A histidine on an exposed strand, beside a patch of hydrophobic side chains, marks the binding site on this target, a bacterial cupin type-2 domain-containing protein. Every structure and binding effect described here is computed, not measured.

Target: MNEVPVGKITGRETRDLINGKSVGSRSISLRITDVLPGALCSPGHVHTECEEVIFILSGQGEIKIGEETFPMKVGDAIHLPTGVPHLIRNTGKETMRMACSFSSNDISRDLKSEEGMNF

Starting minibinder: SLDEDVEAMEEALENADDPLDAGKEALTLFLRFAREEHSGGRSVYPLSDYPRAAEVIRRAIELAEEAVAEQ

Modelled complex:
Amino acid sequence: MNEVPVGKITGRETRDLINGKSVGSRSISLRITDVLPGALCSPGHVHTECEEVIFILSGQGEIKIGEETFPMKVGDAIHLPTGVPHLIRNTGKETMRMACSFSSNDISRDLKSEEGMNF
Amino acid sequence: SLDEDVEAMEEALENADDPLDAGKEALTLFLRFAREEHSGGRSVYPLSDYPRAAEVIRRAIELAEEAVAEQ
Repeated sequence: MNEVPVGKITGRETRDLINGKSVGSRSISLRITDVLPGALCSPGHVHTECEEVIFILSGQGEIKIGEETFPMKVGDAIHLPTGVPHLIRNTGKETMRMACSFSSNDISRDLKSEEGMNF
Repeated sequence: SLDEDVEAMEEALENADDPLDAGKEALTLFLRFAREEHSGGRSVYPLSDYPRAAEVIRRAIELAEEAVAEQ
């Protein structure tokens, strides 16, 4: 883990393990996201050209997908289609760790902020 | 089916000669599984009810982490 840069965004930390830049991936990315207790992953996001699947490694939280809100707990898998806004928060007192896998090798190209989204 | 997807992921991980590629393949299959479940009406799928599936996904993530750390 010490060899992978840690991204820091208010309330969360990211590690981009697999992508085109890190390991020459052609079609997928893997990001580990640690959401601090009580944090909101603001703003919401939409993927313009890829899909995402999230696996909850530890902790608990909620995700709003489009207009619906779902609880998330350890062992849940969440599918986020192209074009559907989503917003995540940690509802627990411990870090929520998520493995986020994308059908793109460059998340930054395919990600758009969805301002004003809330729970 | 979930059993077929899990078997495919397990087989990808057993190709240990290149664990980074094994991890990538397993994660690609996982996304396909999740997409199929969502088209069937489940945006959030509790894999804790299917420990074999949860285990193979954890192993894929661990292999990816280990492979990247050795780069």

Each step makes substitutions in the parent sequence, the best binder design so far. Because they come in pairs, each outcome belongs to both.

## Step 1

Binder loop residue Ser43 touches target Phe70 and hydrogen-bonds through its backbone to target His79; Ile61, in helix 3, meets target Ala99. Do Ser43 to Trp and Ile61 to Val leave binding unchanged?

Prediction: No, binding goes down. Trp43 adds target Ile65, Pro81 and Val84, while Val61 trades Ala99 for target Ile32. The richer contacts do not explain the loss.

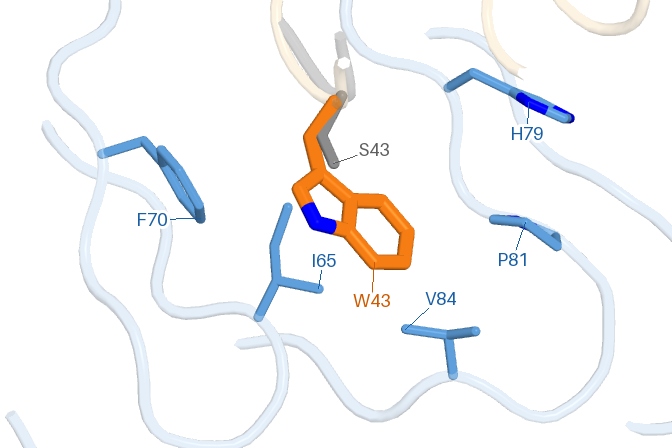
Ser43 to Trp near target Phe70, His79 and Pro81, with the old side chain gray, the new orange and target residues blue. Each close-up shows one of several predicted models, with close polar atoms joined by dashes; some don't hold up in repeat predictions, and the text doesn't count them.

## Step 2

Val44, in the binder's strand, touches target Phe70, Asp76 and Ile78; Glu70 has no steady partner. Does Val44 to Pro with Glu70 to Phe make a stronger binder?

Prediction: No, much weaker. Pro44 keeps those neighbours and the new phenylalanine finds no lasting contact. Proline's constrained backbone may suit the strand poorly.

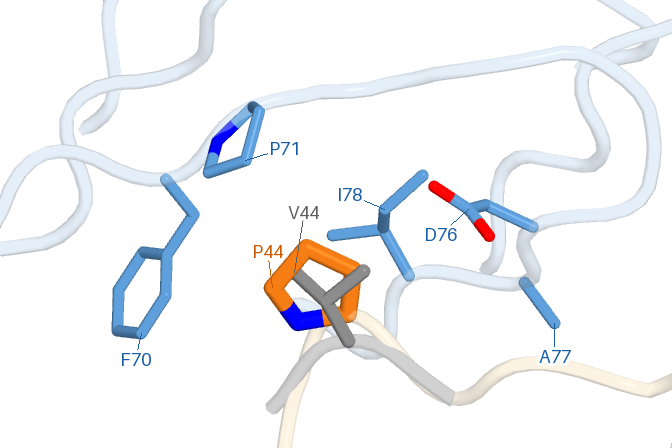
Val44 to Pro near target Phe70, Asp76 and Ile78.

## Step 3

Ala34, in helix 2, rests against target Val53 and His79, and Val68, in helix 3, against target Leu17. Do Ala34 to Leu and Val68 to Asn give tighter, looser or the same binding?

Prediction: Looser. Asn68 hydrogen-bonds to Leu17's backbone, but Leu34 exchanges His79 for target Ala77, and binder Phe30 loses target Phe55. Leucine may be too bulky here.

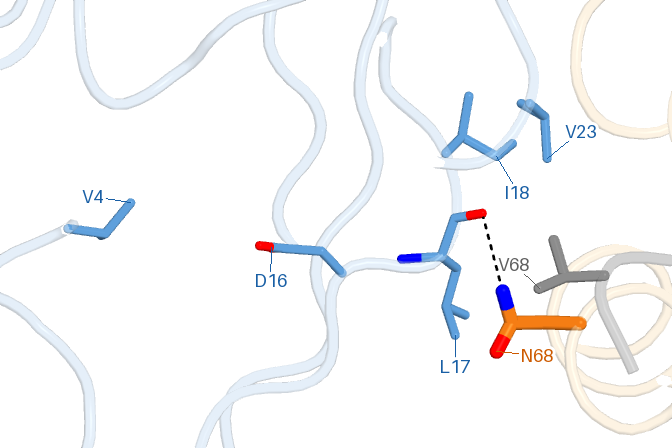
Val68 to Asn near target Leu17 and Ile18.

## Step 4

Leu31, in helix 2, contacts target Glu51, Val53, Phe102 and Ser103; Ala34 meets target Val53 and His79. With Leu31 to Ile and Ala34 to Ser, would the complex be more or less stable?

Prediction: More stable, so both enter the parent sequence. Ile31 adds target Ser101, and Ser34 keeps alanine's partners. A differently branched hydrophobe beside a still-small residue may seat the helix better.

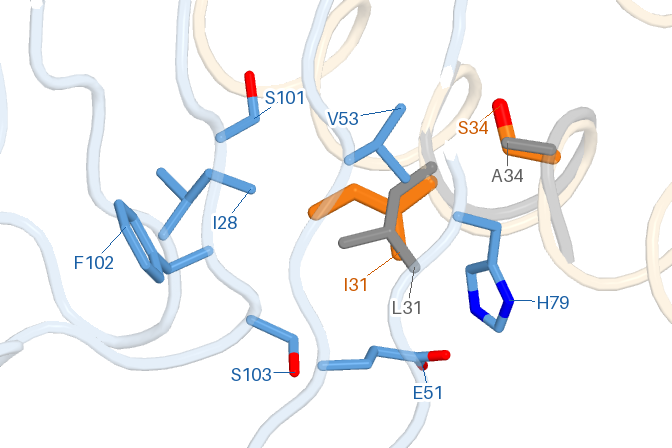
Leu31 to Ile and Ala34 to Ser near target Val53, His79 and Ser101.

## Step 5

Ser34 touches target Val53 and His79, and Ser43 bonds to that histidine's backbone. Which way do Ser34 to Val and Ser43 to Gly shift affinity?

Prediction: Sharply downward. These contacts persist, but binder Ile31 loses target Glu51. Valine may crowd the helix, or glycine may slacken the loop.

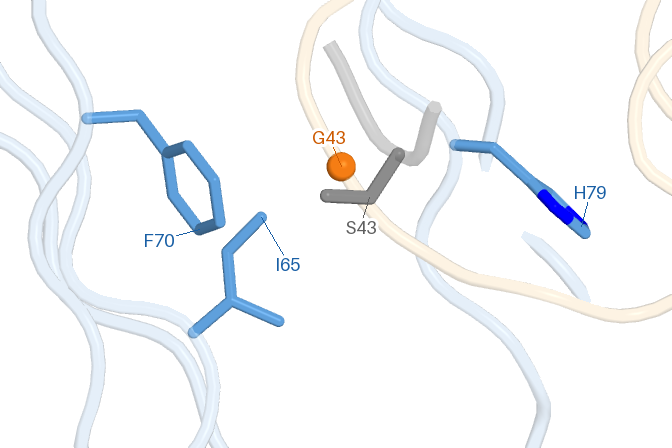
Ser43 to Gly near target Phe70 and His79.

## Step 6

Lys24, in helix 2, lies against target Ile18, Ser25 and Ile28; terminal Gln71 grazes target Ser22 and Val23. Do Lys24 to Leu and Gln71 to Ile leave binding unchanged?

Prediction: No, binding falls steeply. Leu24 keeps both isoleucines but loses Ser25, and Ile71 stays peripheral. Lysine's long carbon chain and polar tip may better match this mixed surface.

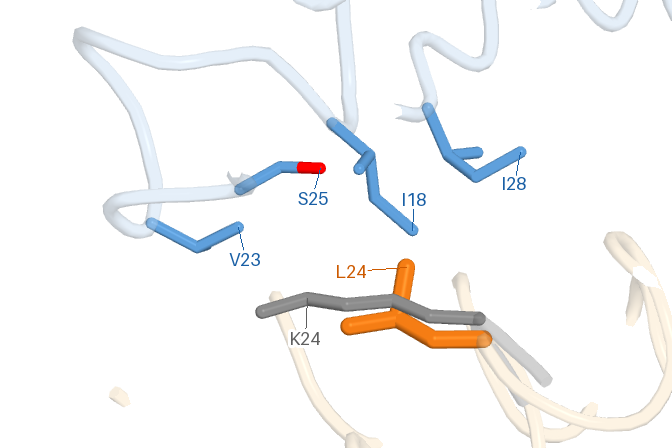
Lys24 to Leu near target Ile18, Ser25 and Ile28.

## Step 7

His38, in helix 2, hydrogen-bonds to target His79 and touches target Pro81. Strand residue Tyr45 meets target Ala77 with backbone and side chain. Does His38 to Phe with Tyr45 to His make a stronger binder?

Prediction: No, far weaker. Phe38 has no lasting contact, and His45 retains only the backbone bond. Phenylalanine cannot replace histidine's side-chain hydrogen bond, a likely part of the cost.

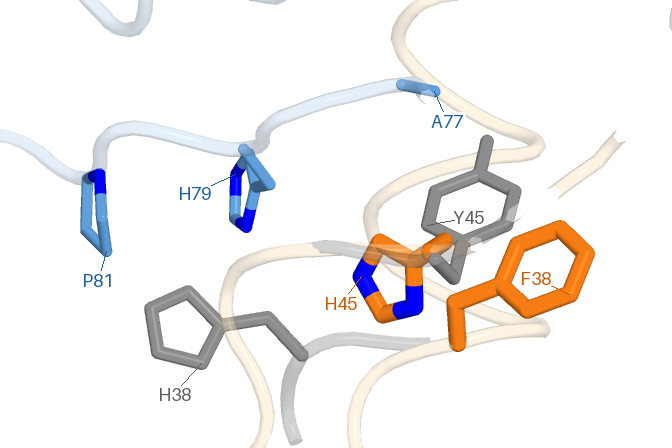
His38 to Phe and Tyr45 to His near target Ala77, His79 and Pro81.

## Step 8

Lys24 spans target Ile18, Ser25 and Ile28, while Ile57, in helix 3, sits against target Phe55. Is binding tighter, looser or the same after Lys24 to Arg and Ile57 to Arg?

Prediction: Much looser. The variant has no reliable placement on the target, so its contacts are unknown. A bulky charge beside Phe55 is one plausible cause.

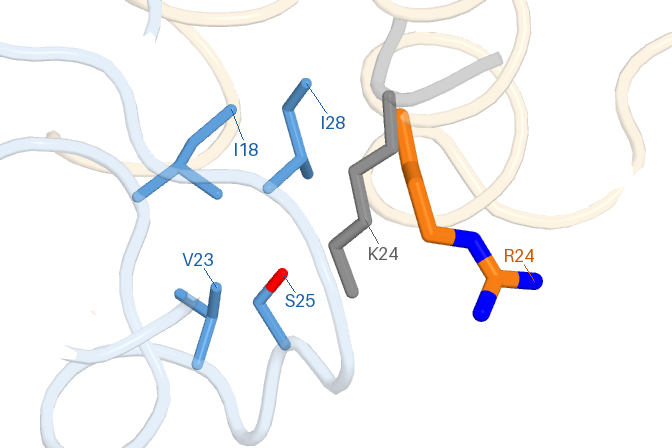
Lys24 to Arg, overlaid on the parent's pose, near target Ile18, Ser25 and Ile28.

## Step 9

Loop residue Ser48 touches target Gly75 and forms a backbone hydrogen bond with it; Gln71 skims target Ser22 and Val23. Would Ser48 to Gln and Gln71 to Gly make the complex more or less stable?

Prediction: About equally stable, and the parent stays. Gln48 preserves both interactions, probably because they depend little on the side chain. Gly71 merely brushes target Met1.

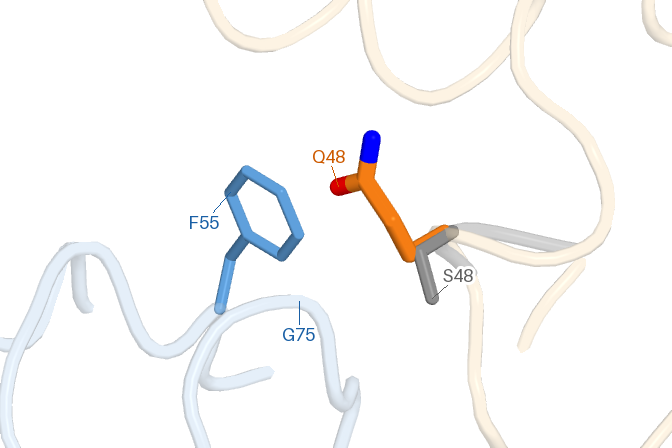
Ser48 to Gln near target Phe55 and Gly75.

## Step 10

Ile57 contacts target Phe55, and Val68 contacts target Val4 and Leu17. In which direction do Ile57 to Ser and Val68 to Ala move affinity?

Prediction: Downward, by a wide margin. Ser57 still reaches Phe55, but Ala68 loses Val4. Both smaller side chains probably bury less hydrophobic surface.

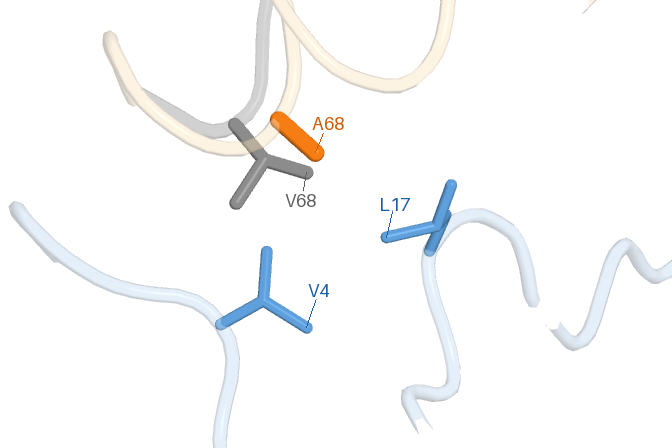
Val68 to Ala near target Val4 and Leu17.

## Step 11

Phe30, in helix 2, covers target Val53, Phe55 and Ala77; Ile31 contacts target Glu51, Val53 and Ser101 through Ser103. Is binding unchanged by Phe30 to Tyr and Ile31 to Val?

Prediction: No, it drops greatly. Tyr30 holds only Val53, Val31 just grazes Ser101, and binder His38 loses its hydrogen bond to target His79. The added hydroxyl and shortened neighbour likely disrupt close hydrophobic packing.

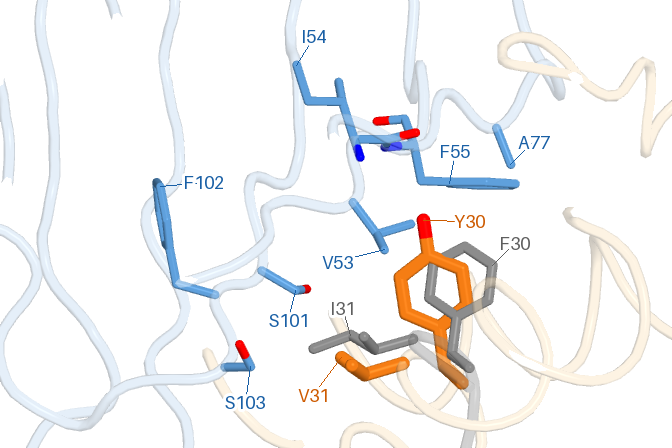
Phe30 to Tyr and Ile31 to Val near target Val53, Phe55 and Ser101.

## Step 12

Ser34 adjoins target Val53 and His79; Glu65, in helix 3, forms a salt bridge with target Arg15. Does Ser34 to Asp with Glu65 to His yield a stronger binder?

Prediction: No, much weaker. No dependable bound arrangement emerges. Aspartate may bury a charge against Val53, and histidine lacks the negative charge that pairs with Arg15.

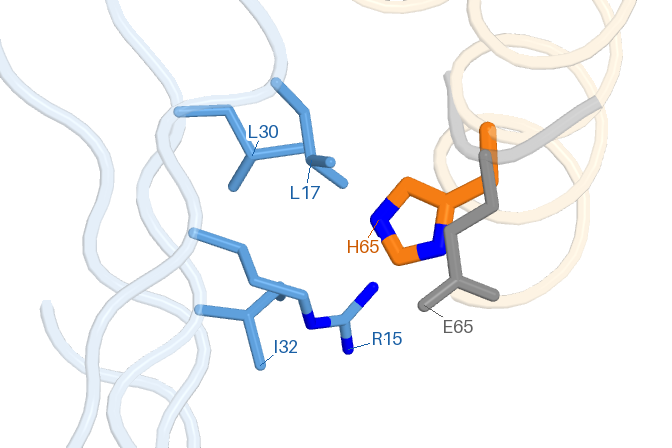
Glu65 to His, overlaid on the parent's pose, near target Arg15 and Leu17.

## Step 13

Val44 lies against target Phe70 and Ile78, and Ile57 against target Phe55. What is the verdict on Val44 to Trp with Ile57 to Met: tighter, looser or the same?

Prediction: Far looser. Trp44 adds contact and a hydrogen bond with target Pro71, and Met57 keeps Phe55, yet binder Ser34 loses target His79. Shape may matter more here than added contact.

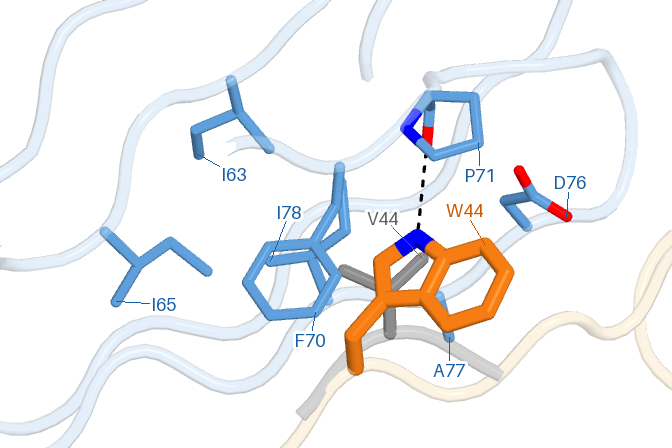
Val44 to Trp near target Phe70, Pro71 and Ile78.

## Step 14

Lys24 touches target Ile18, Ser25 and Ile28; Tyr45 touches and backbone-bonds to target Ala77. Would Lys24 to Glu and Tyr45 to Val leave the complex more or less stable?

Prediction: Much less stable. Glu24 hydrogen-bonds to Ser25 but loses Ile18, and Val45 keeps only its backbone bond. The new polar contact apparently cannot repay the lost packing.

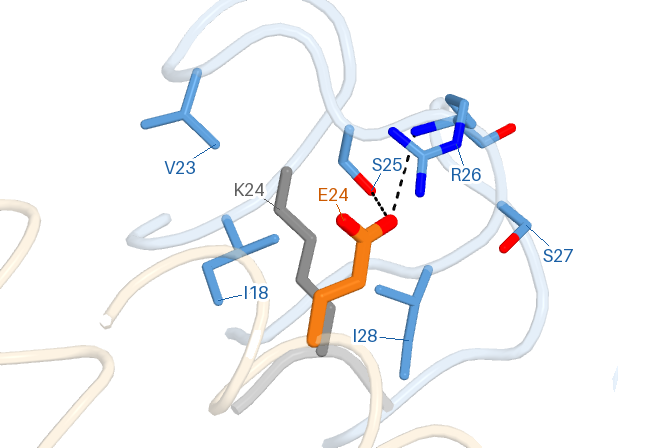
Lys24 to Glu near target Ile18, Ser25 and Ile28.

## Step 15

Arg35, in helix 2, forms a salt bridge with target Glu51 and leans on target His79; Ile57 meets target Phe55. Which way do Arg35 to Tyr and Ile57 to Gln shift affinity?

Prediction: Steeply downward. Tyr35 only skims Glu51, while Gln57 remains beside Phe55. Losing the charge pair and putting a polar group against the ring could both contribute.

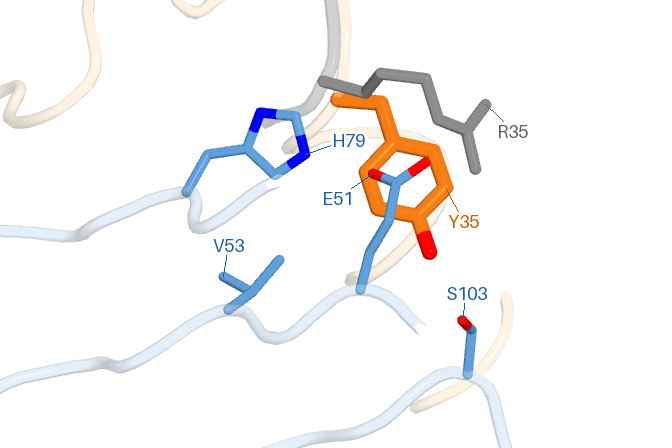
Arg35 to Tyr near target Glu51 and His79.

## Step 16

Leu27, in helix 2, contacts target Ile28 and Leu30; Ala54, in helix 3, brushes target Phe55. Do Leu27 to Ala and Ala54 to Ser leave binding unchanged?

Prediction: No, binding goes down. Ala27 loses Leu30 and only grazes Ile28, while Ser54 remains marginal. Shortening the leucine probably leaves a hydrophobic gap.

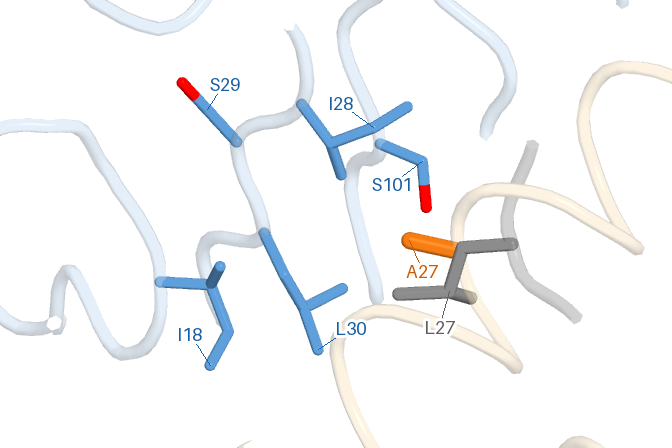
Leu27 to Ala near target Ile28 and Leu30.

## Step 17

In helix 3, Arg58 rests against target Phe55, and Ala60 has no steady target contact. Does Arg58 to Glu with Ala60 to Gly make a stronger binder?

Prediction: Yes, stronger, and both are kept. Glu58 stays against Phe55, and Gly60 gains no partner. Binder Phe30 adds target Ile54 and binder Ile61 adds Phe55, though Ile31 and Ser34 shed some contacts. The helices may settle differently, but the contacts give no clear explanation.

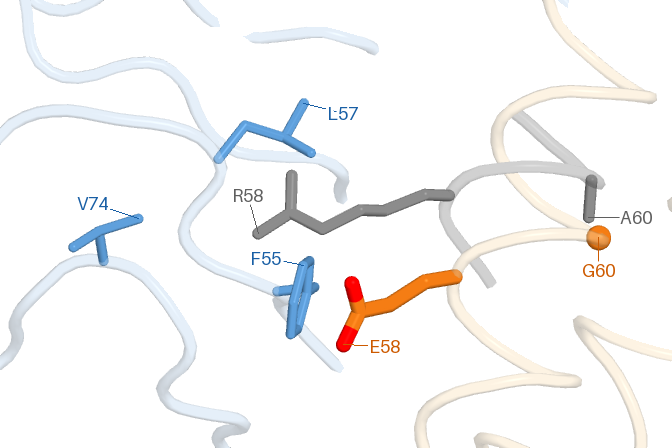
Arg58 to Glu and Ala60 to Gly, with target Phe55, Leu57 and Val74.

## What the target wants

The best design carries Leu31 to Ile, Ala34 to Ser, Arg58 to Glu and Ala60 to Gly. It is predicted to bind far better than the start, with a confidently modelled interface.

Final minibinder: SLDEDVEAMEEALENADDPLDAGKEALTLFIRFSREEHSGGRSVYPLSDYPRAAEVIERGIELAEEAVAEQ

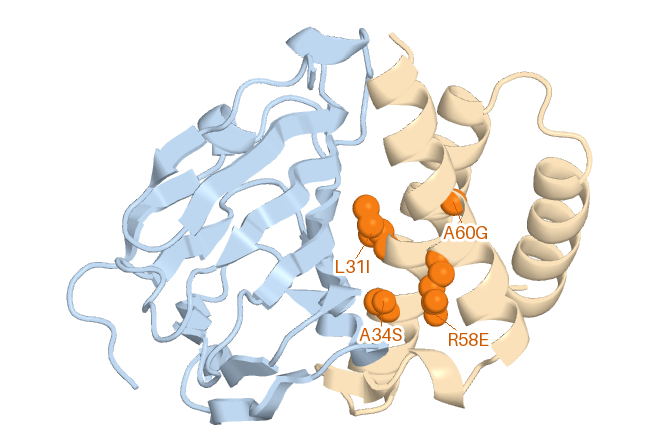
The final complex, target pale blue and binder pale orange, with side chains that differ from the start as orange spheres.

The predictions favor a hydrophobic face on binder helix 2: Leu27 against target Ile28 and Leu30, Phe30 over target Val53 and Phe55, and Ile31 beside Val53. Binder position 34 does best small and uncharged. Around that face, they favor Lys24 across target Ile18 and Ile28, Arg35 paired with target Glu51, and His38 hydrogen-bonded to target His79.

Backbone bonds from binder Ser43, Tyr45 and Leu47 to target His79, Ala77 and Gly75 hold the strand region, with compact Val44 against target Phe70 and Ile78. In helix 3, the predictions favor Glu58 and Ile61 near target Phe55, and Glu65 and Val68 at target Leu17. Ile57 is worth keeping even without a steady final contact, since every variant replacing it fares far worse.

Although no substitution is tested alone, the predictions argue against larger or charged residues at binder position 34, proline or tryptophan at 44, trimming the hydrophobic side chains at 27, 31 and 68, and giving up the polar partners of target Glu51 and His79.